Side-chain swaps in a nanobody against an Icc-related phosphoesterase

The target was an Icc-related predicted phosphoesterase from Rhizobiaceae.

Target sequence: MKLWIFSDLHLEFDPTPLPIPEADVAICAGDISTDGILPSIDWLSHIGKRMPVVFVAGNHEFYYSSVQEDLESARRQLGERPWQNVYFQENSAVAIQGVRFLGTTLWTDYRLLGSPQPSMAHAEDTMTDFKRIKYRKFPYKRFRPIDAFRMHRDAIAYLKTTKNSDWDKTVVVSHHAPSMKSIPAVYRNDPATPHFASDLEALIHELRPELWVHGHIHARADYMIGGTRVVCNPRGYPQENGVSHFDPGLVIDV

Starting nanobody (both chains numbered sequentially, without an antibody scheme): EVQLVESGGGLVQPGGSLTLSCAASGFTVSSYAMAWYRQAPGKKRELVAGISKNGGTLYMDSVKGRFTISRDNAKNSVYLQMNSLRAEDTAVYYCARIDGNIFLDDYEIHWGQGTLVTVSS

Co-folded model of the target and the binder:
């Protein structure tokens, strides 16, 4: 099976569409646009006319919007059928041509550099996510690092339920990164880093997916954890041109 | 007031070397990520090199091994040493202060005025 992999198009900054390569399934690891999950699904539907799209929300899908209402709205409209061949996933799976695709935004447990409390405090003070995302609009609830932590715990619990499957091939799609190995060396000790990645290498050795695709970090990644390939192919922001190493036609066999 | 003043641009032959300097005022360079960008005529501005608060560096592929970013905290200045220059390096070079982390999240860029580098025979 040929997988076309991309993430972090950030259409709010660069509306230029991608040329659509020949592939069997498109994998979109989030951060297509802002102001909700549905606008990103609507945009991805033009790719859905050519091939199935597996999509997870990134943090930017929730910007100027809310986690709970956006997830509820997306599930309501897609829970009965795929919207124009776009399969939005949050702690859920879709099977396409005998391959199981697991999807979750994932978030983080803030433990990448040790104790979570200092990293959660740093993230609340400094990260744009906690300034531009609501947890809920009605009644109003602020989005806080503890909410992201809880969403991560739910994601890990979900992924553990997929162990001991009869599936020959599994692909995991997340937005946040599953390992420090995705973090550019310049940031590996930066206090912001636990907001972007978690250490899931033990879980990966347990689940043994063929491929783990993620986004969020605007640096190309392609590495192995045991028998699992981990890939990030982000477009990123326009001013990151020449250093993100985005490949608009990246196709991987699984 | 944040000010970034670039100097050291000019005309140089292919294979030559040049050092760009960026004098900063209104803030301490060691408290921020600092970067050099360039813009060739008719092209988008692109990141050339960056240096983090902790001294970690990054480079675009086409300059890796030829260019070196550094800073001098005592002079509150950032430098770009450019060796083995090529015609494709011809551009206006901008010093930048980065409020945030490149690659990780939203960040704001405070730009200098730019200094022209021309690589020509």
């Amino acid at each position: 099976m040929k997988l076309w992999i991309f993430s972090d198009l950030h259409l709010e900054f660069d509306p230029t569409p991608l040329p659509i390569p020949e592939a069997d399934v498109a994998i979109c690891a989030g951060d297509i646009s802002t102001d909700g999950i549905l606008p990103s699904i609507d945009w991805l539907s033009h790719i859905g006319k050519r091939m199935p799209v597996v999509f997870v929300a990134g943090n930017h899908e929730f910007y100027y919007s809310s986690v709970q209402e956006d997830l509820e709205s997306a599930r309501r409209q897609l829970g009965e059928r795929p919207w124009q061949n776009v399969y939005f996933q949050e702690n859920s799976a879709v099977a396409i041509q005998g391959v199981r695709f697991l999807g979750t935004t994932l978030w983080t447990d803030y433990r990448l550099l040790g104790s979570p409390q200092p990293s959660m405090a740093h993230a609340e003070d400094t990260m744009t996510d906690f300034k531009r995302i609501k947890y809920r609009k009605f009644p109003y609830k602020r989005f806080r690092p503890i909410d992201a932590f809880r969403m991560h715990r739910d994601a890990i619990a979900y992924l553990k339920t997929t162990k001991n499957s009869d599936w020959d091939k599994t692909v995991v799609v997340s937005h946040h990164a599953p390992s420090m190995k995705s973090i550019p060396a310049v940031y590996r000790n930066d206090p912001a880093t636990p907001h972007f990645a978690s250490d899931l290498e033990a879980l990966i050795h347990e689940l043994r997916p063929e491929l783990w695709v993620h986004g969020h970090i605007h640096a190309r990644a392609d590495y192995m954890i045991g028998g699992t390939r981990v890939v990030c192919n982000p477009r990123g922001y326009p001013q990151e041109n020449g250093v993100s190493h985005f490949d608009p036609g990246l196709v991987i066999d699984v | 007031e944040v000010q970034l003043v670039e100097s050291g641009g000019g005309l140089v032959q292919p294979g030559g070397s040049l050092t760009l300097s960026c004098a900063a005022s209104g803030f301490t360079v060691s408290s921020y990520a600092m970067a050099w960008y360039r813009q060739a005529p008719g092209k988008k501005r692109e990141l050339v090199a960056g240096i983090s608060k902790n001294g970690g560096t990054l480079y675009m592929d086409s300059v890796k091994g030829r260019f070196t970013i550094s800073r001098d905290n005592a002079k509150n200045s950032v430098y770009l040493q450019m060796n083995s220059l090529r015609a494709e390096d011809t551009a206006v070079y901008y010093c930048a202060r980065i409020d945030g982390n490149i690659f990780l999240d939203d960040y704001e860029i405070h730009w200098g005025q730019g200094t022209l580098v021309t690589v020509s025979s």

All structures and binding effects here were computed rather than measured, so they may be mistaken.

With N101E in the binder's CDR3, its hold on the target was predicted to loosen. N101 had rested against target Y187, and the mutant could not be placed reliably. A negative charge may have been unwelcome beside that ring and near target D190. The starting sequence remained the template, the design on which the next swap was made.

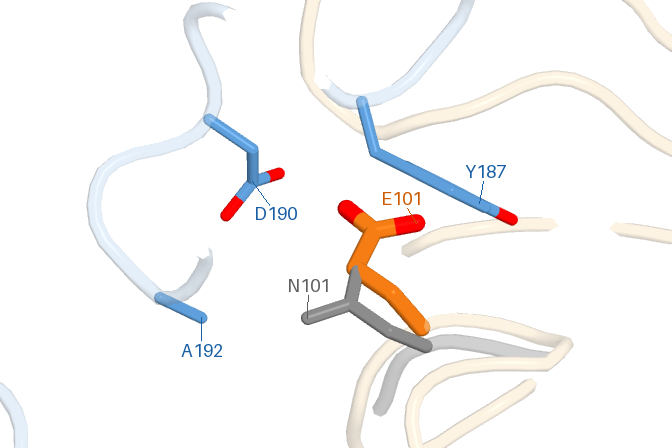
N101E near target Y187, D190 and A192, with the old side chain in gray, the new one in orange and target residues in blue. These views use one predicted model apiece and draw its polar contacts as dashes; the text follows the consensus of the predictions, so the two can differ.

The call for L58W, in CDR2, was that predicted binding went down. Leucine had only grazed target V186, whereas tryptophan lay against both V186 and Y187. The added contact did not explain the loss, though such a bulky ring may have been awkward to accommodate. The template kept L58.

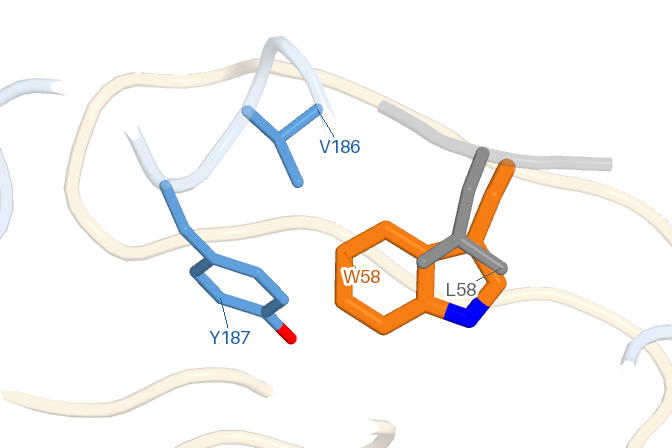
L58W beside target V186 and Y187.

The CDR3 double mutant D106S/Y107S fell far short of the template in modelled binding. D106 had formed a salt bridge with target R132, hydrogen-bonded to Y237 and touched T128. Binder Y107 had covered target Y237, Q239 and E240, with a hydrogen bond to E240. With two serines, no dependable pose emerged. Removing a charge and a ring probably stripped away too much, but their separate costs were unknown.

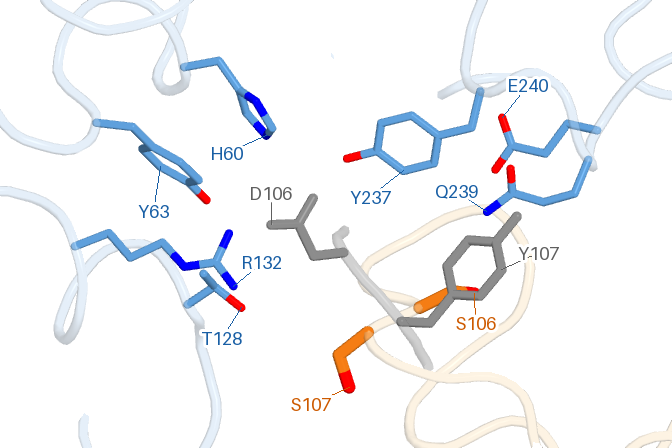
D106S/Y107S laid onto the template's pose, among target residues including T128, R132, Y237, Q239 and E240.

Once S52T was made in CDR2, the binder was expected to grip more tightly than the template. Serine had just brushed target V186, while threonine settled against Y187, plausibly because its extra methyl group suited the aromatic surface. Elsewhere, binder D106 gained a hydrogen bond to target H60, and binder D105 no longer sat close to the like-charged target D129. That repulsion had also vanished with L58W, so relieving it was no guarantee of a gain. This mutant became the template.

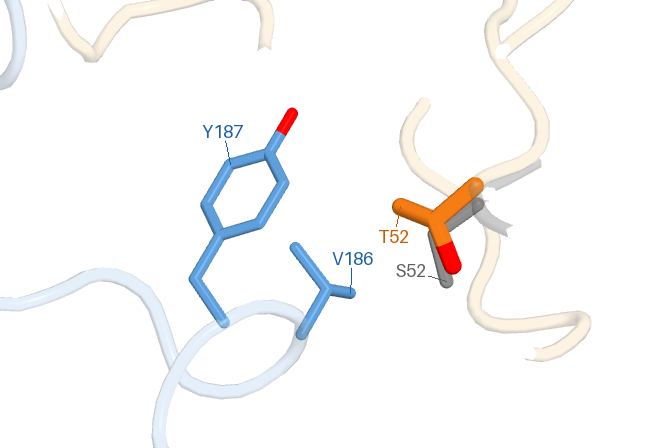
S52T beside target V186 and Y187.

The T57S mutant engaged the target about as strongly as the template in the prediction. Both side chains at this CDR2 position hardly reached target V186, so the lost methyl group apparently did little at the interface. The template kept T57.

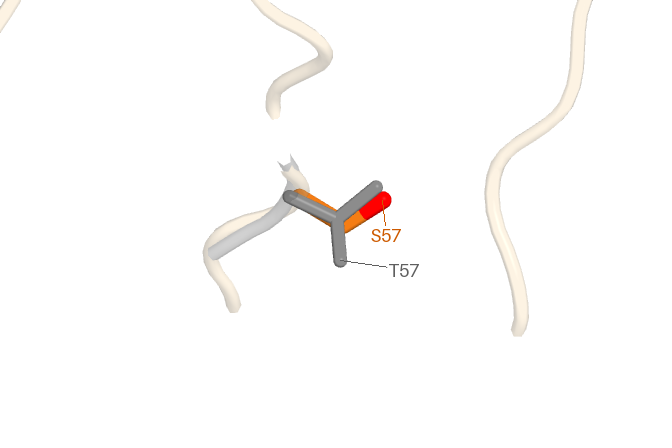
T57S, with no target residue close enough to be drawn.

With D105F present in CDR3, the predicted hold loosened sharply. Aspartate had made only glancing contact with target F196 and Y237, yet the phenylalanine mutant had no trustworthy pose. Aromatic neighbors did not necessarily mean room for another ring, and the nearby target histidines may have favored something small and polar. The swap was dropped.

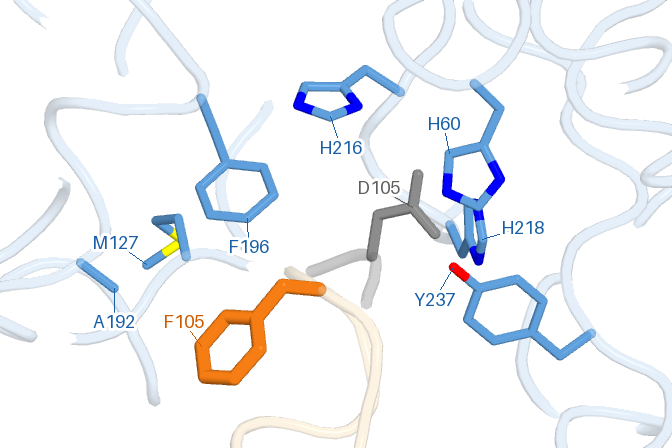
D105F among target residues including H60, F196, H216, H218 and Y237.

For T52L/I102W, the call was a steep drop in computed binding. L52 touched target V186 as well as Y187, and W102, in CDR3, kept isoleucine's backbone hydrogen bond to Y187. The surroundings shifted, however. Binder N101 lost target Y187, binder D106 lost a hydrogen bond to target Y63, and binder D105 again approached target D129. New hydrogen bonds from binder N54 and D105 to the target backbone did not appear to compensate. The larger side chains may have displaced the loops, though neither swap could be singled out.

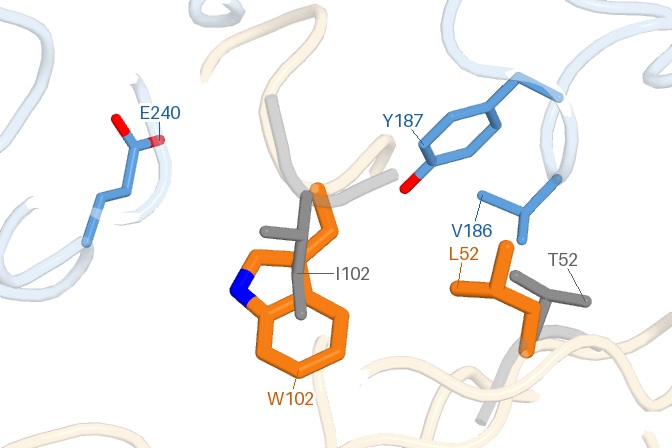
T52L/I102W near target V186, Y187 and E240.

The T52N/I102L mutant underperformed the template in predicted binding. N52 exchanged threonine's contact with target Y187 for contact with V186 and a hydrogen bond to its backbone. Binder L102 preserved the backbone bond to target Y187. Losing threonine's packing could have outweighed the new bond, but the leucine might equally have been responsible. T52 and I102 stayed.

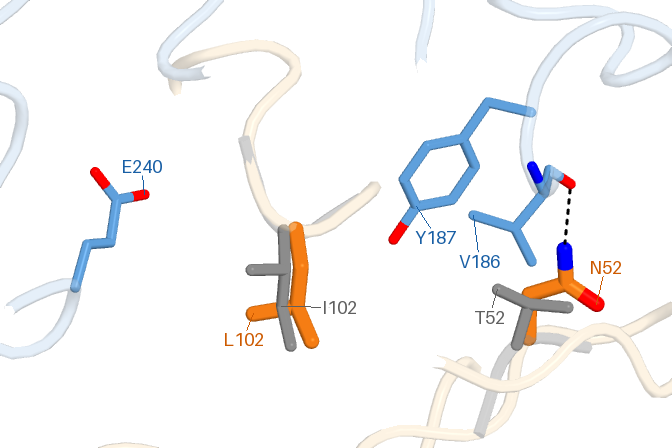
T52N/I102L near target V186, Y187 and E240.

Once G56M/Y107N was made, the modelled grip was far looser than the template's. G56, in CDR2, had scarcely met target V186, while binder Y107 had lain against target Y237 and E240 and hydrogen-bonded to the latter. The mutant gave no convincing pose. As with D106S/Y107S, losing the tyrosine was a plausible cause, although replacing a glycine could also have strained CDR2.

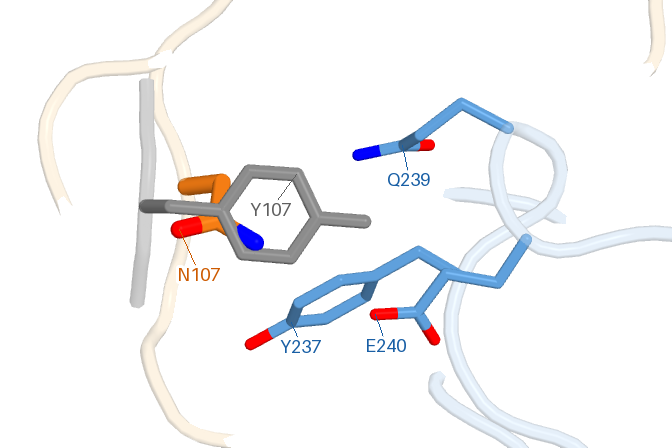
The Y107N swap beside target Y237, Q239 and E240.

The CDR3 mutant L104V was predicted to engage the target less strongly than the template did. Leucine had spanned a hydrophobic patch formed by target Y187, F196 and I217. Valine, one carbon shorter, kept F196 and I217 but lost Y187, suggesting that reach mattered here as well as greasiness. L104 was retained.

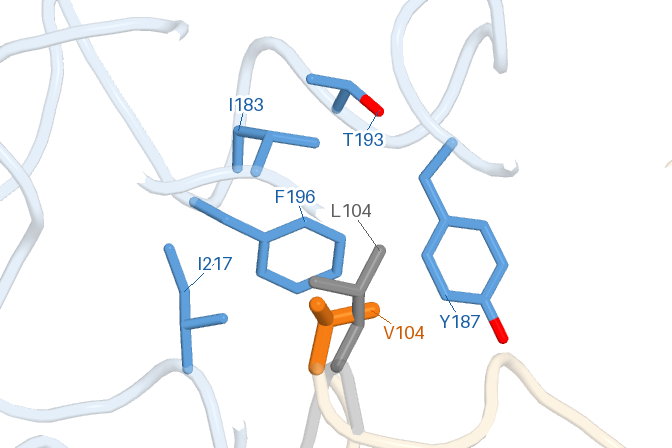
L104V among target I183, Y187, T193, F196 and I217.

With F103R/L104I in CDR3, the hold was expected to weaken greatly. F103 had nestled against target H218, E240 and V243, with a main-chain hydrogen bond to the H218 backbone, while binder L104 filled the adjoining hydrophobic patch. No reliable placement was found for the mutant. Burying arginine's charge could have been costly, and isoleucine branches near the backbone just as valine does, so either swap may have contributed.

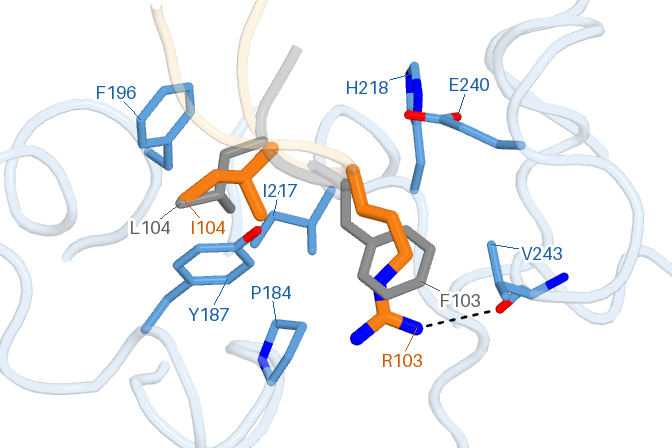
F103R/L104I among target residues including Y187, F196, I217, H218, E240 and V243.

The call for L58I was that predicted binding went up. Leucine had only skimmed target V186 and Y187, whereas isoleucine made proper contact with V186. Binder F103 also gained a backbone hydrogen bond to target E240. Since the two side chains are isomers and the larger tryptophan had fared worse, shape seemed to matter more than bulk. I58 joined T52 in the template.

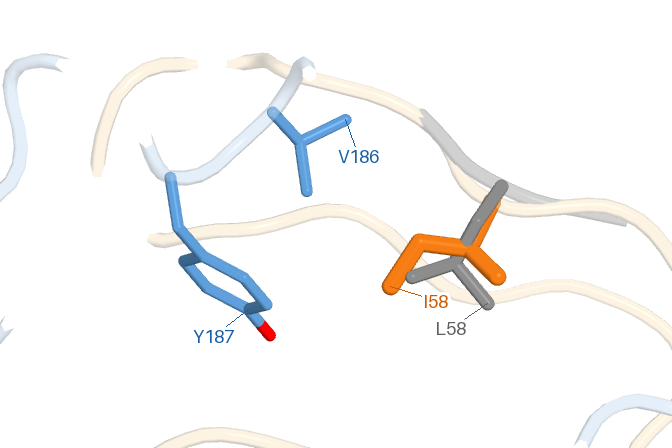
L58I beside target V186 and Y187.

The T57V/F103L mutant outperformed the template in computed binding. V57, like threonine, remained at the fringe of target V186. Binder L103 kept phenylalanine's backbone bonds to target H218 and E240 and its packing against H218 and V243, and added packing against E240. Binder D106 also settled against target H60. Leucine may have let CDR3 seat more snugly, but neither swap was tested alone. Both were carried forward.

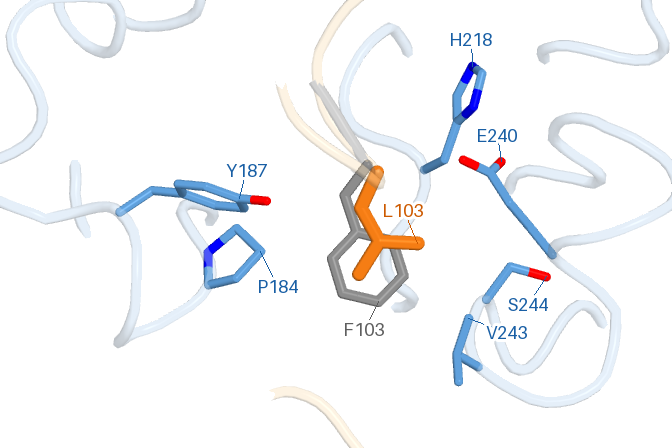
The F103L swap among target residues including Y187, H218, E240 and V243.

Once I58T/L103F was made, the binder was predicted to grip far more loosely than the template. I58 had been resting on target V186 and Y187, and binder L103 on target H218, E240 and V243, but the mutant's pose was too uncertain to read. Because earlier templates had tolerated F103, suspicion fell on polar threonine facing a nonpolar surface, although the pairing left that unproven.

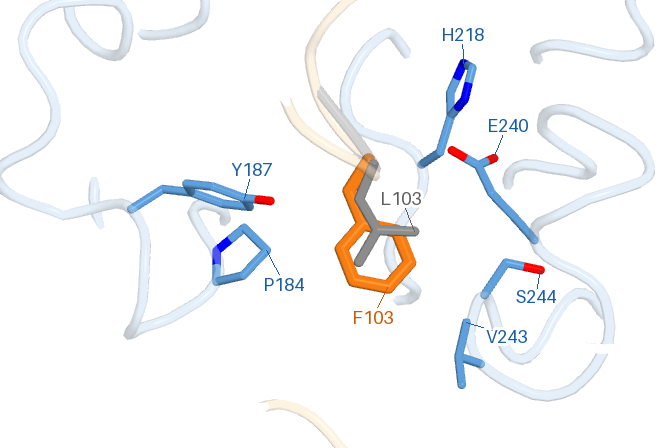
The L103F swap among target residues including Y187, H218, E240 and V243.

The I102P mutant engaged the target far less strongly than the template in the model. The backbone hydrogen bond to target Y187 survived, but binder D106 lost its packing against target H60 and Y63. Proline restricts the backbone, and it may have bent CDR3 enough to unseat a residue farther along. The template kept I102.

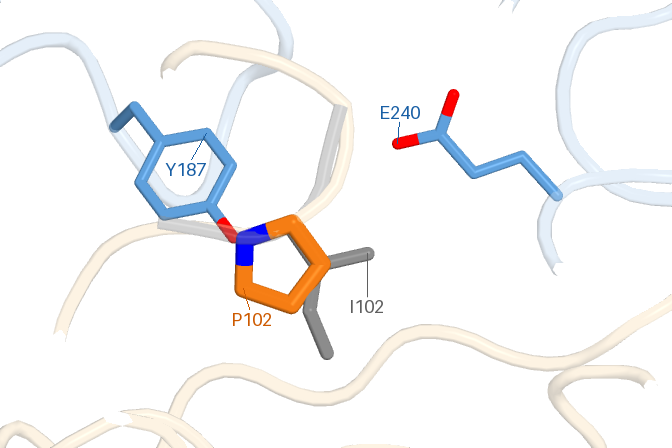
I102P near target Y187 and E240.

The best design overall was S52T/T57V/L58I/F103L, with far better predicted binding than the start and a confidently modelled interface.

Final sequence: EVQLVESGGGLVQPGGSLTLSCAASGFTVSSYAMAWYRQAPGKKRELVAGITKNGGVIYMDSVKGRFTISRDNAKNSVYLQMNSLRAEDTAVYYCARIDGNILLDDYEIHWGQGTLVTVSS

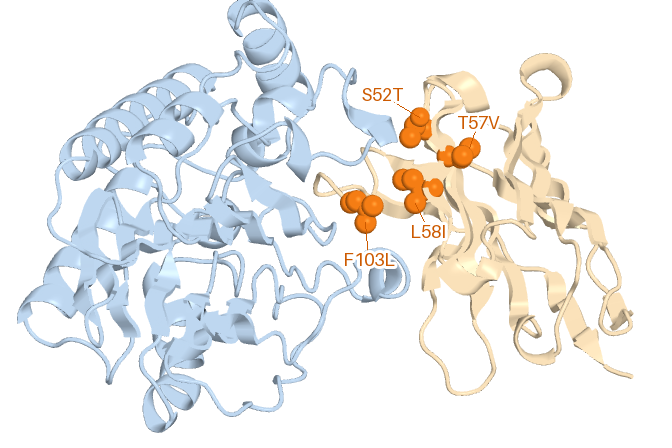
The whole final complex, with the target in pale blue, the binder in pale orange and the side chains changed by S52T/T57V/L58I/F103L as orange spheres.

Taken together, the predictions favored an interface carried by CDR3. They preferred leucine at binder position 104, long enough to span target Y187, F196 and I217, and a hydrophobic residue at binder 103 whose backbone could pair with target H218. Leucine did best there, in company with V57. Binder D106 suited the polar groups of target H60, Y63 and Y237, while binder Y107 offered a ring and hydrogen bonding to target Y237, Q239 and E240, though both were only replaced in double mutants.

In CDR2, the predictions favored compact, beta-branched side chains, T52 and I58, against target V186 and Y187. The framework added contacts that were never varied: binder Y37 and L47 with target Q239, binder K44 with target D14, and binder D61 with target H245.

The binder changes to avoid, by these predictions, were glutamate at 101, proline at 102, a shorter side chain at 104 and bulky rings at 58 or 105. Paired swaps also cast doubt on larger residues at 52, threonine at 58, arginine at 103 and small polar residues at 107. A close fit that left CDR3 seated appeared to count for more than simply adding contacts.